Editing a minibinder against a cyclophilin-like protein

The target is a cyclophilin-like domain-containing protein from Alphaproteobacteria, possibly a single domain of it, with this sequence: MAQEQIRISSDWGEVTATLADNKAAHALLEMLPLTIDMRDHLRQEKTGHLPSDLPELTRQRDFSTGTLGLWNSNHVVIYYSSGSVPAPGIIILGQITGDVSVFDQPGNVTVELTRLD

The starting design is a minibinder of 79 residues: MSEEERLRERARRLFEALAPLLEFWAEYFRRKGDYEKAELIEDLYEMAIELMREESMPAQFKINYLEWARQRLEEIVNQ

Predicted structure:
């Protein structure tokens, strides 16, 4: 089953992510293109604010390398490691299919999210 | 007092107890030159501040984070 793909571009490189087939991922897609300033958190993830909340759905605590997640209702998160977050967890927005390790470095990064044609 | 207001007060009390611990231990490790630990603790603190400012976040989410962050602080301190 085909799923929508997005491009995540930054000064550190570019990766592709396959979006999950759910209403939060669809709402994110409708916001694109976006430019998001992301910061490092706990040396496991890059996190940045969305301009508006995404709709609620089932959450999970665990994440893996390459997970594109939603913390709270308005933080998009690129996980470059695996682990867990406190309950109720994150909404899964998608999975990065390229080399997510470009984000495994300290510091802030500005990313641009765009639809892939 | 509504349940949500009761939970907001509990979140505030947890934050007030936790914040000075995060500040103390971040400074402690910074003074000892353990910048890796100091930065992890500072990340916990920055997110806690952000959560407390987030008016739309349910208070139970804030409580869960603050309790989890206290546990993470203890782990960092104890190596």
């Amino acid at each position: 089953m085909a799923q929508e793909q997005i491009r995540i571009s930054s000064d550190w490189g570019e990766v592709t992510a396959t979006l999950a087939d759910n209403k939060a991922a669809h709402a994110l897609l409708e916001m694109l293109p976006l430019t998001i300033d992301m910061r490092d958190h706990l040396r496991q993830e890059k996190t940045g604010h969305l301009p508006s909340d995404l709709p609620e759905l089932t959450r999970q605590r665990d994440f893996s390398t390459g997970t594109l997640g939603l913390w709270n209702s308005n933080h998009v998160v690129i996980y470059y490691s695996s682990g867990s977050v406190p309950a109720p967890g994150i909404i899964i927005l998608g999975q990065i299919t390229g080399d997510v390790s470009v984000f495994d470095q300290p510091g802030n990064v500005t990313v641009e999210l765009t639809r892939l044609d | 007092m509504s349940e949500e207001e009761r939970l907001r007060e509990r979140a505030r009390r947890l934050f007030e107890a936790l914040a000075p611990l995060l500040e103390f231990w971040a400074e402690y490790f910074r003074r000892k030159g353990d910048y890796e630990k100091a930065e992890l603790i500072e990340d916990l603190y920055e997110m806690a501040i952000e959560l407390m400012r987030e008016e739309s976040m349910p208070a139970q989410f804030k409580i869960n984070y603050l309790e989890w962050a206290r546990q993470r602080l203890e782990e960092i301190v104890n190596q």

The site on the target combines strand residues, including R39, D40, H41 and W71, with loop residues, including L42, R59, N72 and P86 through G89. At the start, binder helix 2 lies against target H41 and L42, helix 3 covers P86 through P88, and both reach W71. The loop between these helices touches target N72.

All structures and outcomes here are computed rather than measured, and each effect reflects how a model rates the predicted interface. Every step is compared with the reference, meaning the best design so far.

What happens with L44M, which puts a flexible methionine into binder helix 2?

Result: The edit is predicted to impair binding. Binder L44 rests against target L42, whereas methionine only grazes H41 and L42. New contacts appear elsewhere, including hydrogen bonds from binder E54 to target H49 and H75, but binder D43 stops packing against target L42. A looser fit around that target leucine probably outweighs the gains. The starting design remains the reference.

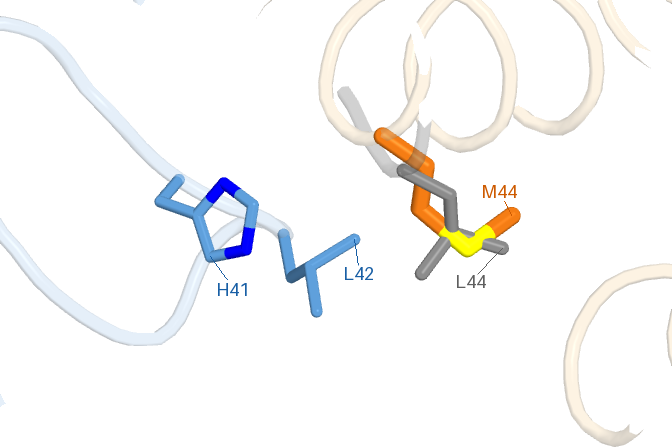
L44M is shown near target H41 and L42, with the old side chain in gray, the new one in orange and target residues in blue. In every panel, a dashed line is a polar contact in that particular model; a bond that most other predictions lack is treated as absent in the text.

How does the binder respond to Y65I and W68H, made together in helix 3?

Result: The pair is predicted to impair binding severely. In the reference, binder Y65 lies against target W71 and P86, and binder W68 against target L42 and P86. The edited binder cannot be placed reliably, so its contacts are unknown. Shrinking both aromatic side chains plausibly removes too much nonpolar surface, though neither edit can be blamed alone. Both are dropped.

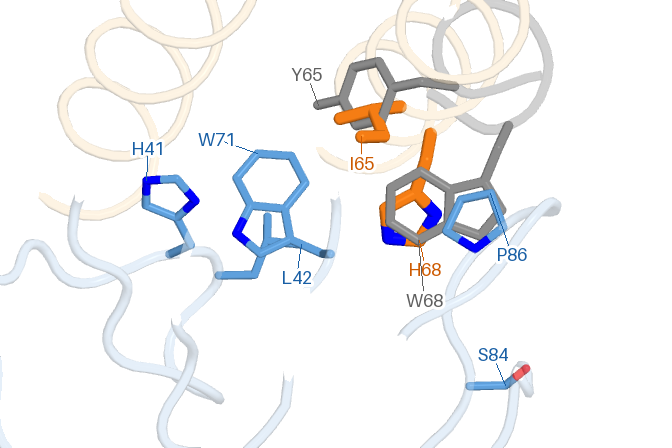
Y65I and W68H are shown with target H41, L42, W71, S84 and P86.

What follows from M57N in the binder's loop together with N64L in helix 3?

Result: These edits are predicted to impair binding greatly. Binder M57 touches target N72, while binder N64 sits against target A87 and hydrogen bonds to its backbone. Leucine's side chain cannot form that bond, and asparagine is shorter and more polar than methionine. Either change could matter, but no dependable bound structure emerges to distinguish them. The reference stays as it is.

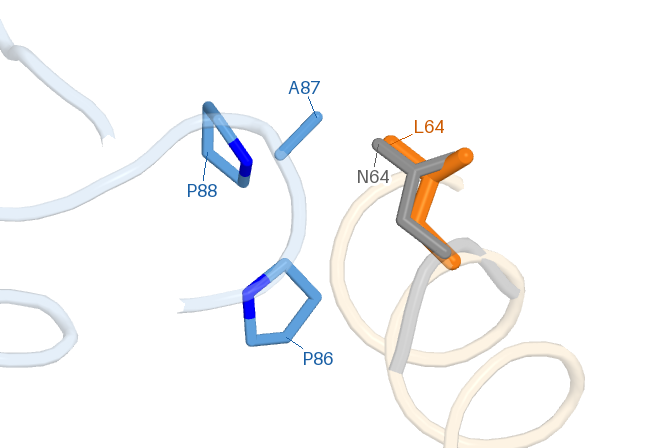
N64L is shown beside target P86, A87 and P88.

What does W68Y, an exchange of aromatic residues in helix 3, do on its own?

Result: It is predicted to improve binding. Tyrosine keeps the packing that tryptophan has with target L42 and P86. Elsewhere, binder E50 and E54 gain hydrogen bonds to target H49 and H75, respectively, and binder F61 reaches target R59. The smaller ring may let the binder settle more favorably while covering the same patch. W68Y joins the reference.

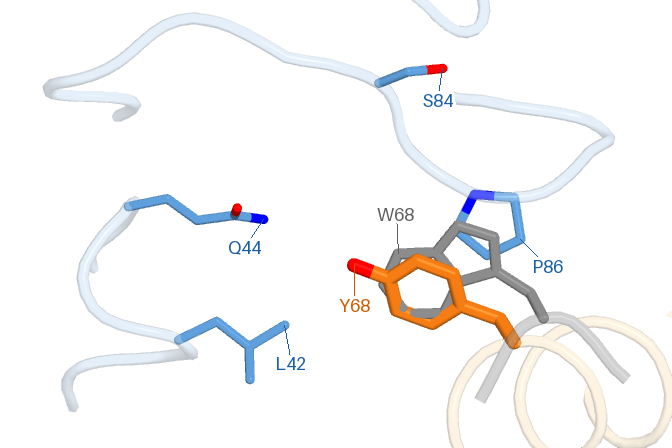
W68Y is shown with target L42, Q44, S84 and P86.

How do E54N in the loop and F61D in helix 3 fare together?

Result: The combination is predicted to impair binding sharply, and the binder shifts on the target. Binder F61 packs against target R59, N72 and P88, of which aspartate keeps only P88. Binder E54 hydrogen bonds to target H49, N72 and H75, while asparagine bonds to N72 and S73. The salt bridge to target R39 also passes from binder E50 to E46. Trading a broad ring for a small charged group is a likely cost, but the edits are not separated, and neither is kept.

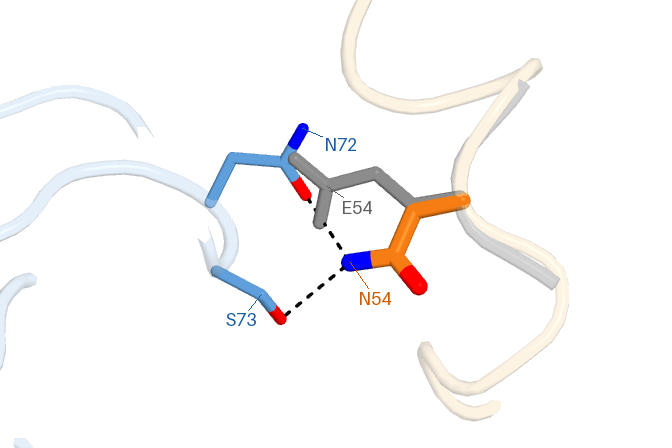
E54N is shown near target N72 and S73, with the old binder laid onto the new pose.

What comes of L51I in helix 2 combined with S56T in the loop?

Result: Together they are predicted to improve binding. Binder residue 51 meets target W71 as either leucine or isoleucine, and residue 56 has no lasting contact with the target in either form. Both edits add a branch close to the backbone, which can restrict local shape, but the contacts do not explain the gain or assign it to one edit. Both are carried forward.

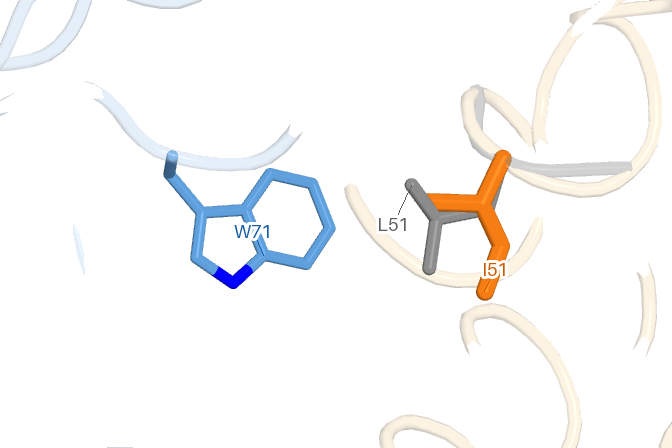
L51I is shown next to target W71.

What is the effect of L44W, which places an aromatic side chain in helix 2?

Result: Tryptophan here is predicted to impair binding severely. Binder L44 contacts target L42, and after the edit the model finds no trustworthy arrangement of the complex. Taken with the methionine result, this suggests a space that suits the size and shape of leucine, where hydrophobicity alone is not enough. The reference keeps L44.

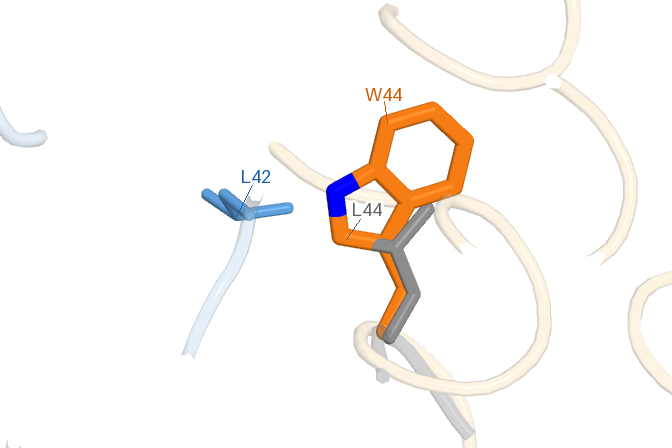
L44W is shown beside target L42.

What happens when M57G removes a side chain from the binder's loop?

Result: This edit is predicted to impair binding greatly. In the current reference, binder M57 leans on target W71 and N72, while glycine makes no consistent contact. The lost packing is a likely cause, and glycine may also make the loop more mobile. The outcome fits the earlier step containing M57N, and methionine stays.

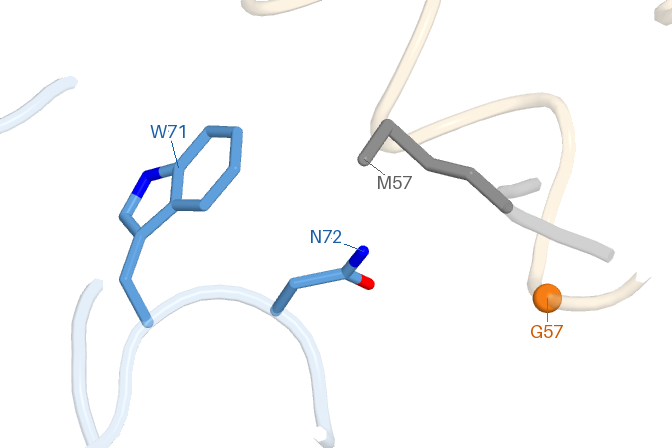
M57G is shown with target W71 and N72.

How does F61W, which enlarges a ring in helix 3, affect the design?

Result: The larger ring is predicted to improve binding. Binder F61 now touches target W71, N72 and P88, whereas tryptophan lies against R59 and P88. Binder M57 also loses its contact with target W71, so the benefit may come from the quality of the packing. A broad indole face generally suits both the flat guanidinium group of arginine and the ring of proline. F61W enters the reference.

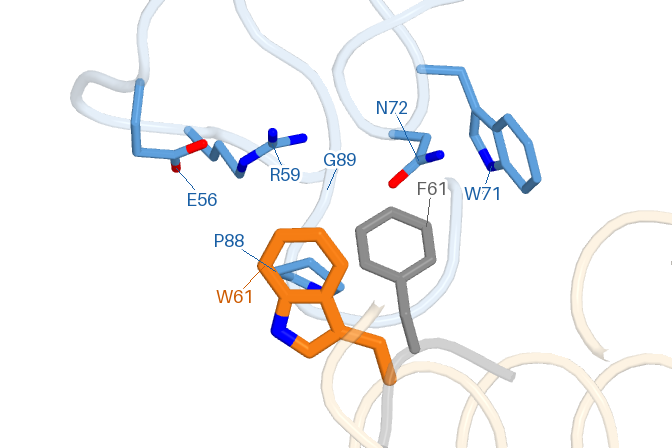
F61W is shown among target E56, R59, W71, N72, P88 and G89.

What if I51L restores the original residue in helix 2 while T56 stays?

Result: Predicted binding is about the same. Binder I51 packs against target W71, and leucine only brushes it, yet the difference has little effect. This hints that S56T contributes to the earlier paired gain, although the arrival of W61 since then makes the inference uncertain. The reference retains I51.

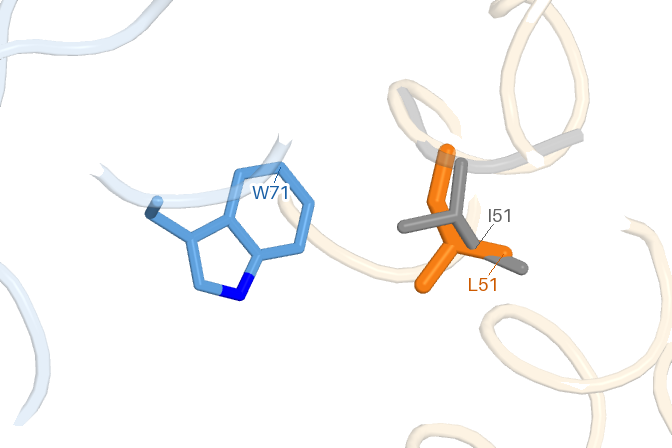
I51L is shown beside target W71.

What do L44V and I51A, which shorten two side chains in helix 2, do together?

Result: They are predicted to impair binding. Valine scarcely reaches target L42, against which binder L44 packs, while alanine at 51 still contacts target W71. Binder M47 and M57 pick up target L42 and W71, respectively, but binder Y68 loses target L42. Poorer packing at position 44 would agree with the other edits there, though I51A may share the cost. Neither edit is retained.

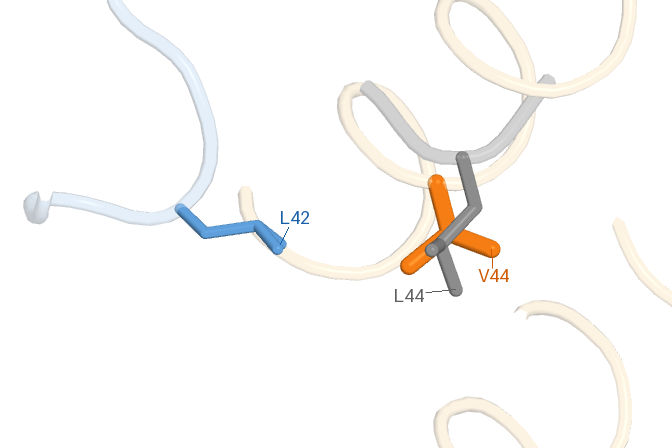
L44V is shown next to target L42.

How does the design fare with L40E and D43Y, a turn apart in helix 2?

Result: This pair is predicted to impair binding drastically, leaving no reliable model of the complex. Binder L40 packs against target L42, and binder D43 touches target H41 and L42 and hydrogen bonds to the L42 backbone. D43Y removes a negative charge near target D40, but may sacrifice that bond, while L40E puts a charge into a nonpolar contact. Either could account for the loss, and both are discarded.

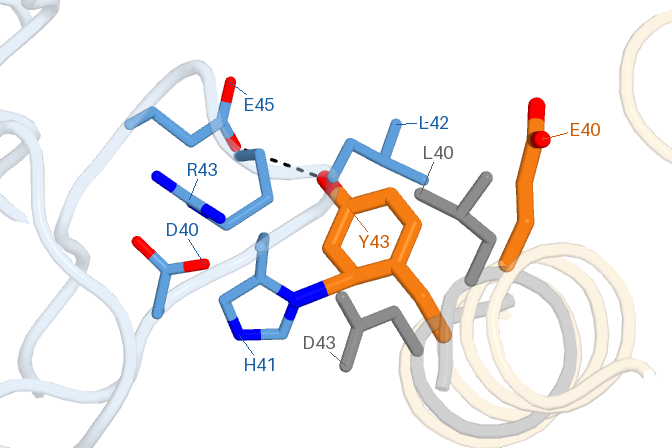
D43Y and L40E are shown with target D40, H41, L42, R43 and E45.

What does E46Y do by replacing an acid in helix 2 with a ring?

Result: Binding is predicted to stay essentially level. Binder E46 only skims target R39, whereas tyrosine packs against it. Binder M47 and M57 gain contact with target W71 as binder Y65 loses its packing there. These changes may offset one another or simply matter little. The edit is not adopted.

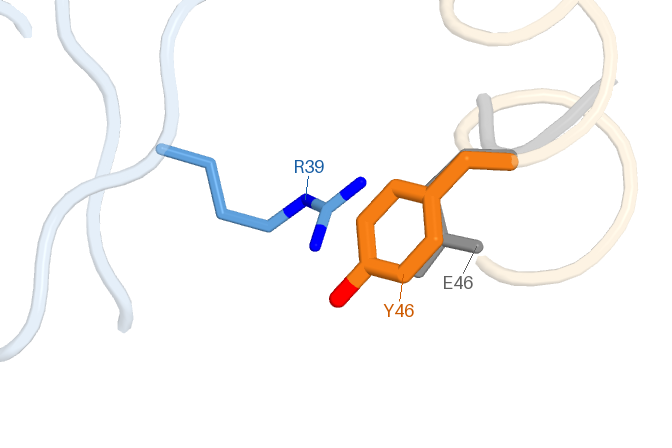
E46Y is shown beside target R39.

What happens when Y68F takes a hydroxyl group out of helix 3?

Result: The edit leaves predicted binding about unchanged. Phenylalanine covers target L42 and P86 just as tyrosine does, although binder E54 loses a hydrogen bond to target N72 and binder Y65 no longer packs against target W71. The six-membered ring therefore seems to be the useful part at position 68. Y68 remains in the reference.

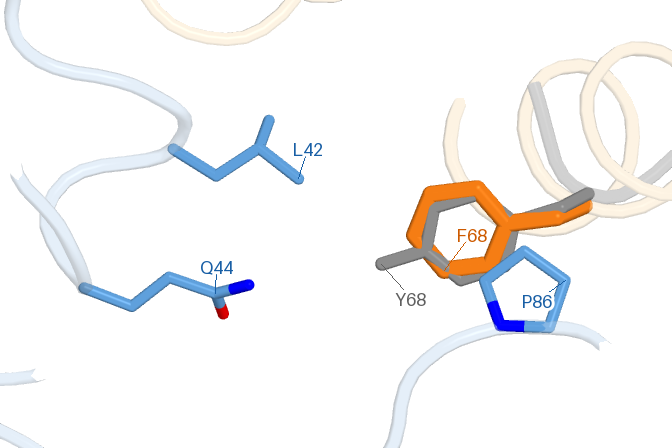
Y68F is shown with target L42, Q44 and P86.

How does Y65E, which replaces a ring in helix 3 with an acid, turn out?

Result: Glutamate is predicted to impair binding strongly. Like tyrosine, it hydrogen bonds to target W71 and lies against W71 and P86. Elsewhere, binder Y68 loses target L42 and binder M57 gains target W71. Such similar contacts explain little of so large an effect. A reasonable inference is that a carboxylate is costly to shield from water between tryptophan and proline, where an aromatic ring is well suited. The reference keeps Y65.

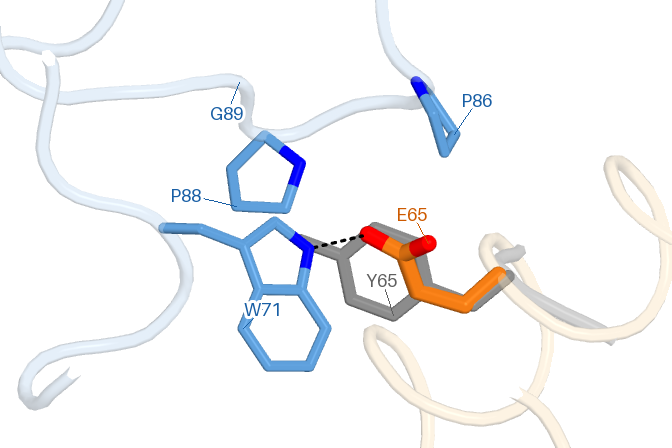
Y65E is shown among target W71, P86, P88 and G89.

What follows when E46D shortens a side chain in helix 2 while keeping its charge?

Result: No appreciable change in binding is predicted. The glancing contact of binder E46 with target R39 disappears, and aspartate finds no steady partner. Together with E46Y, this suggests that position 46 contributes little to the interface. The reference is unchanged.

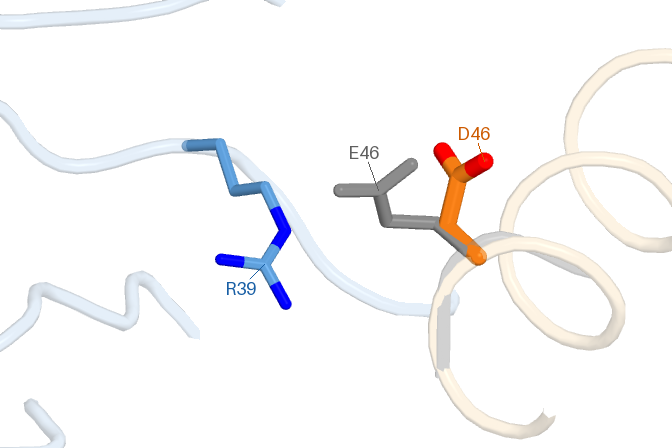
E46D is shown near target R39.

The best design overall carries L51I, S56T, F61W and W68Y, which together are predicted to improve binding greatly over the start, and its interface is modelled with confidence. Its sequence is: MSEEERLRERARRLFEALAPLLEFWAEYFRRKGDYEKAELIEDLYEMAIEIMREETMPAQWKINYLEYARQRLEEIVNQ

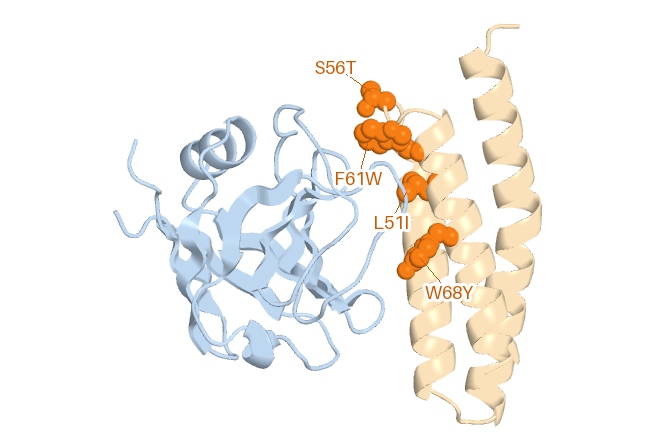
The whole final complex is shown with the target in pale blue, the binder in pale orange and the side chains that differ from the start as orange spheres.

The predictions favor a binder that surrounds target L42 with closely fitting nonpolar groups: leucines at binder positions 40 and 44, and tyrosine or phenylalanine at 68, which also covers target P86. Along helix 3 they favor tryptophan at 61 against target R59 and P88, and tyrosine at 65 against target W71 and P86. In the loop they favor methionine at 57 beside target N72. Position 51 accepts isoleucine or leucine near target W71, and position 46 tolerates every residue tried.

The favored design also keeps binder M47 against target H41, hydrogen bonds from binder D43 and N64 to the target backbone at L42 and A87, and bonds from binder E54 to target N72 and N74, although none of these positions is tested alone. The predictions argue against changing the size or shape of binder L44, stripping the side chain from 57 or placing an acid at 65. Less directly, the paired edits also warn against acids at binder positions 40 and 61, where the target offers surfaces for nonpolar packing.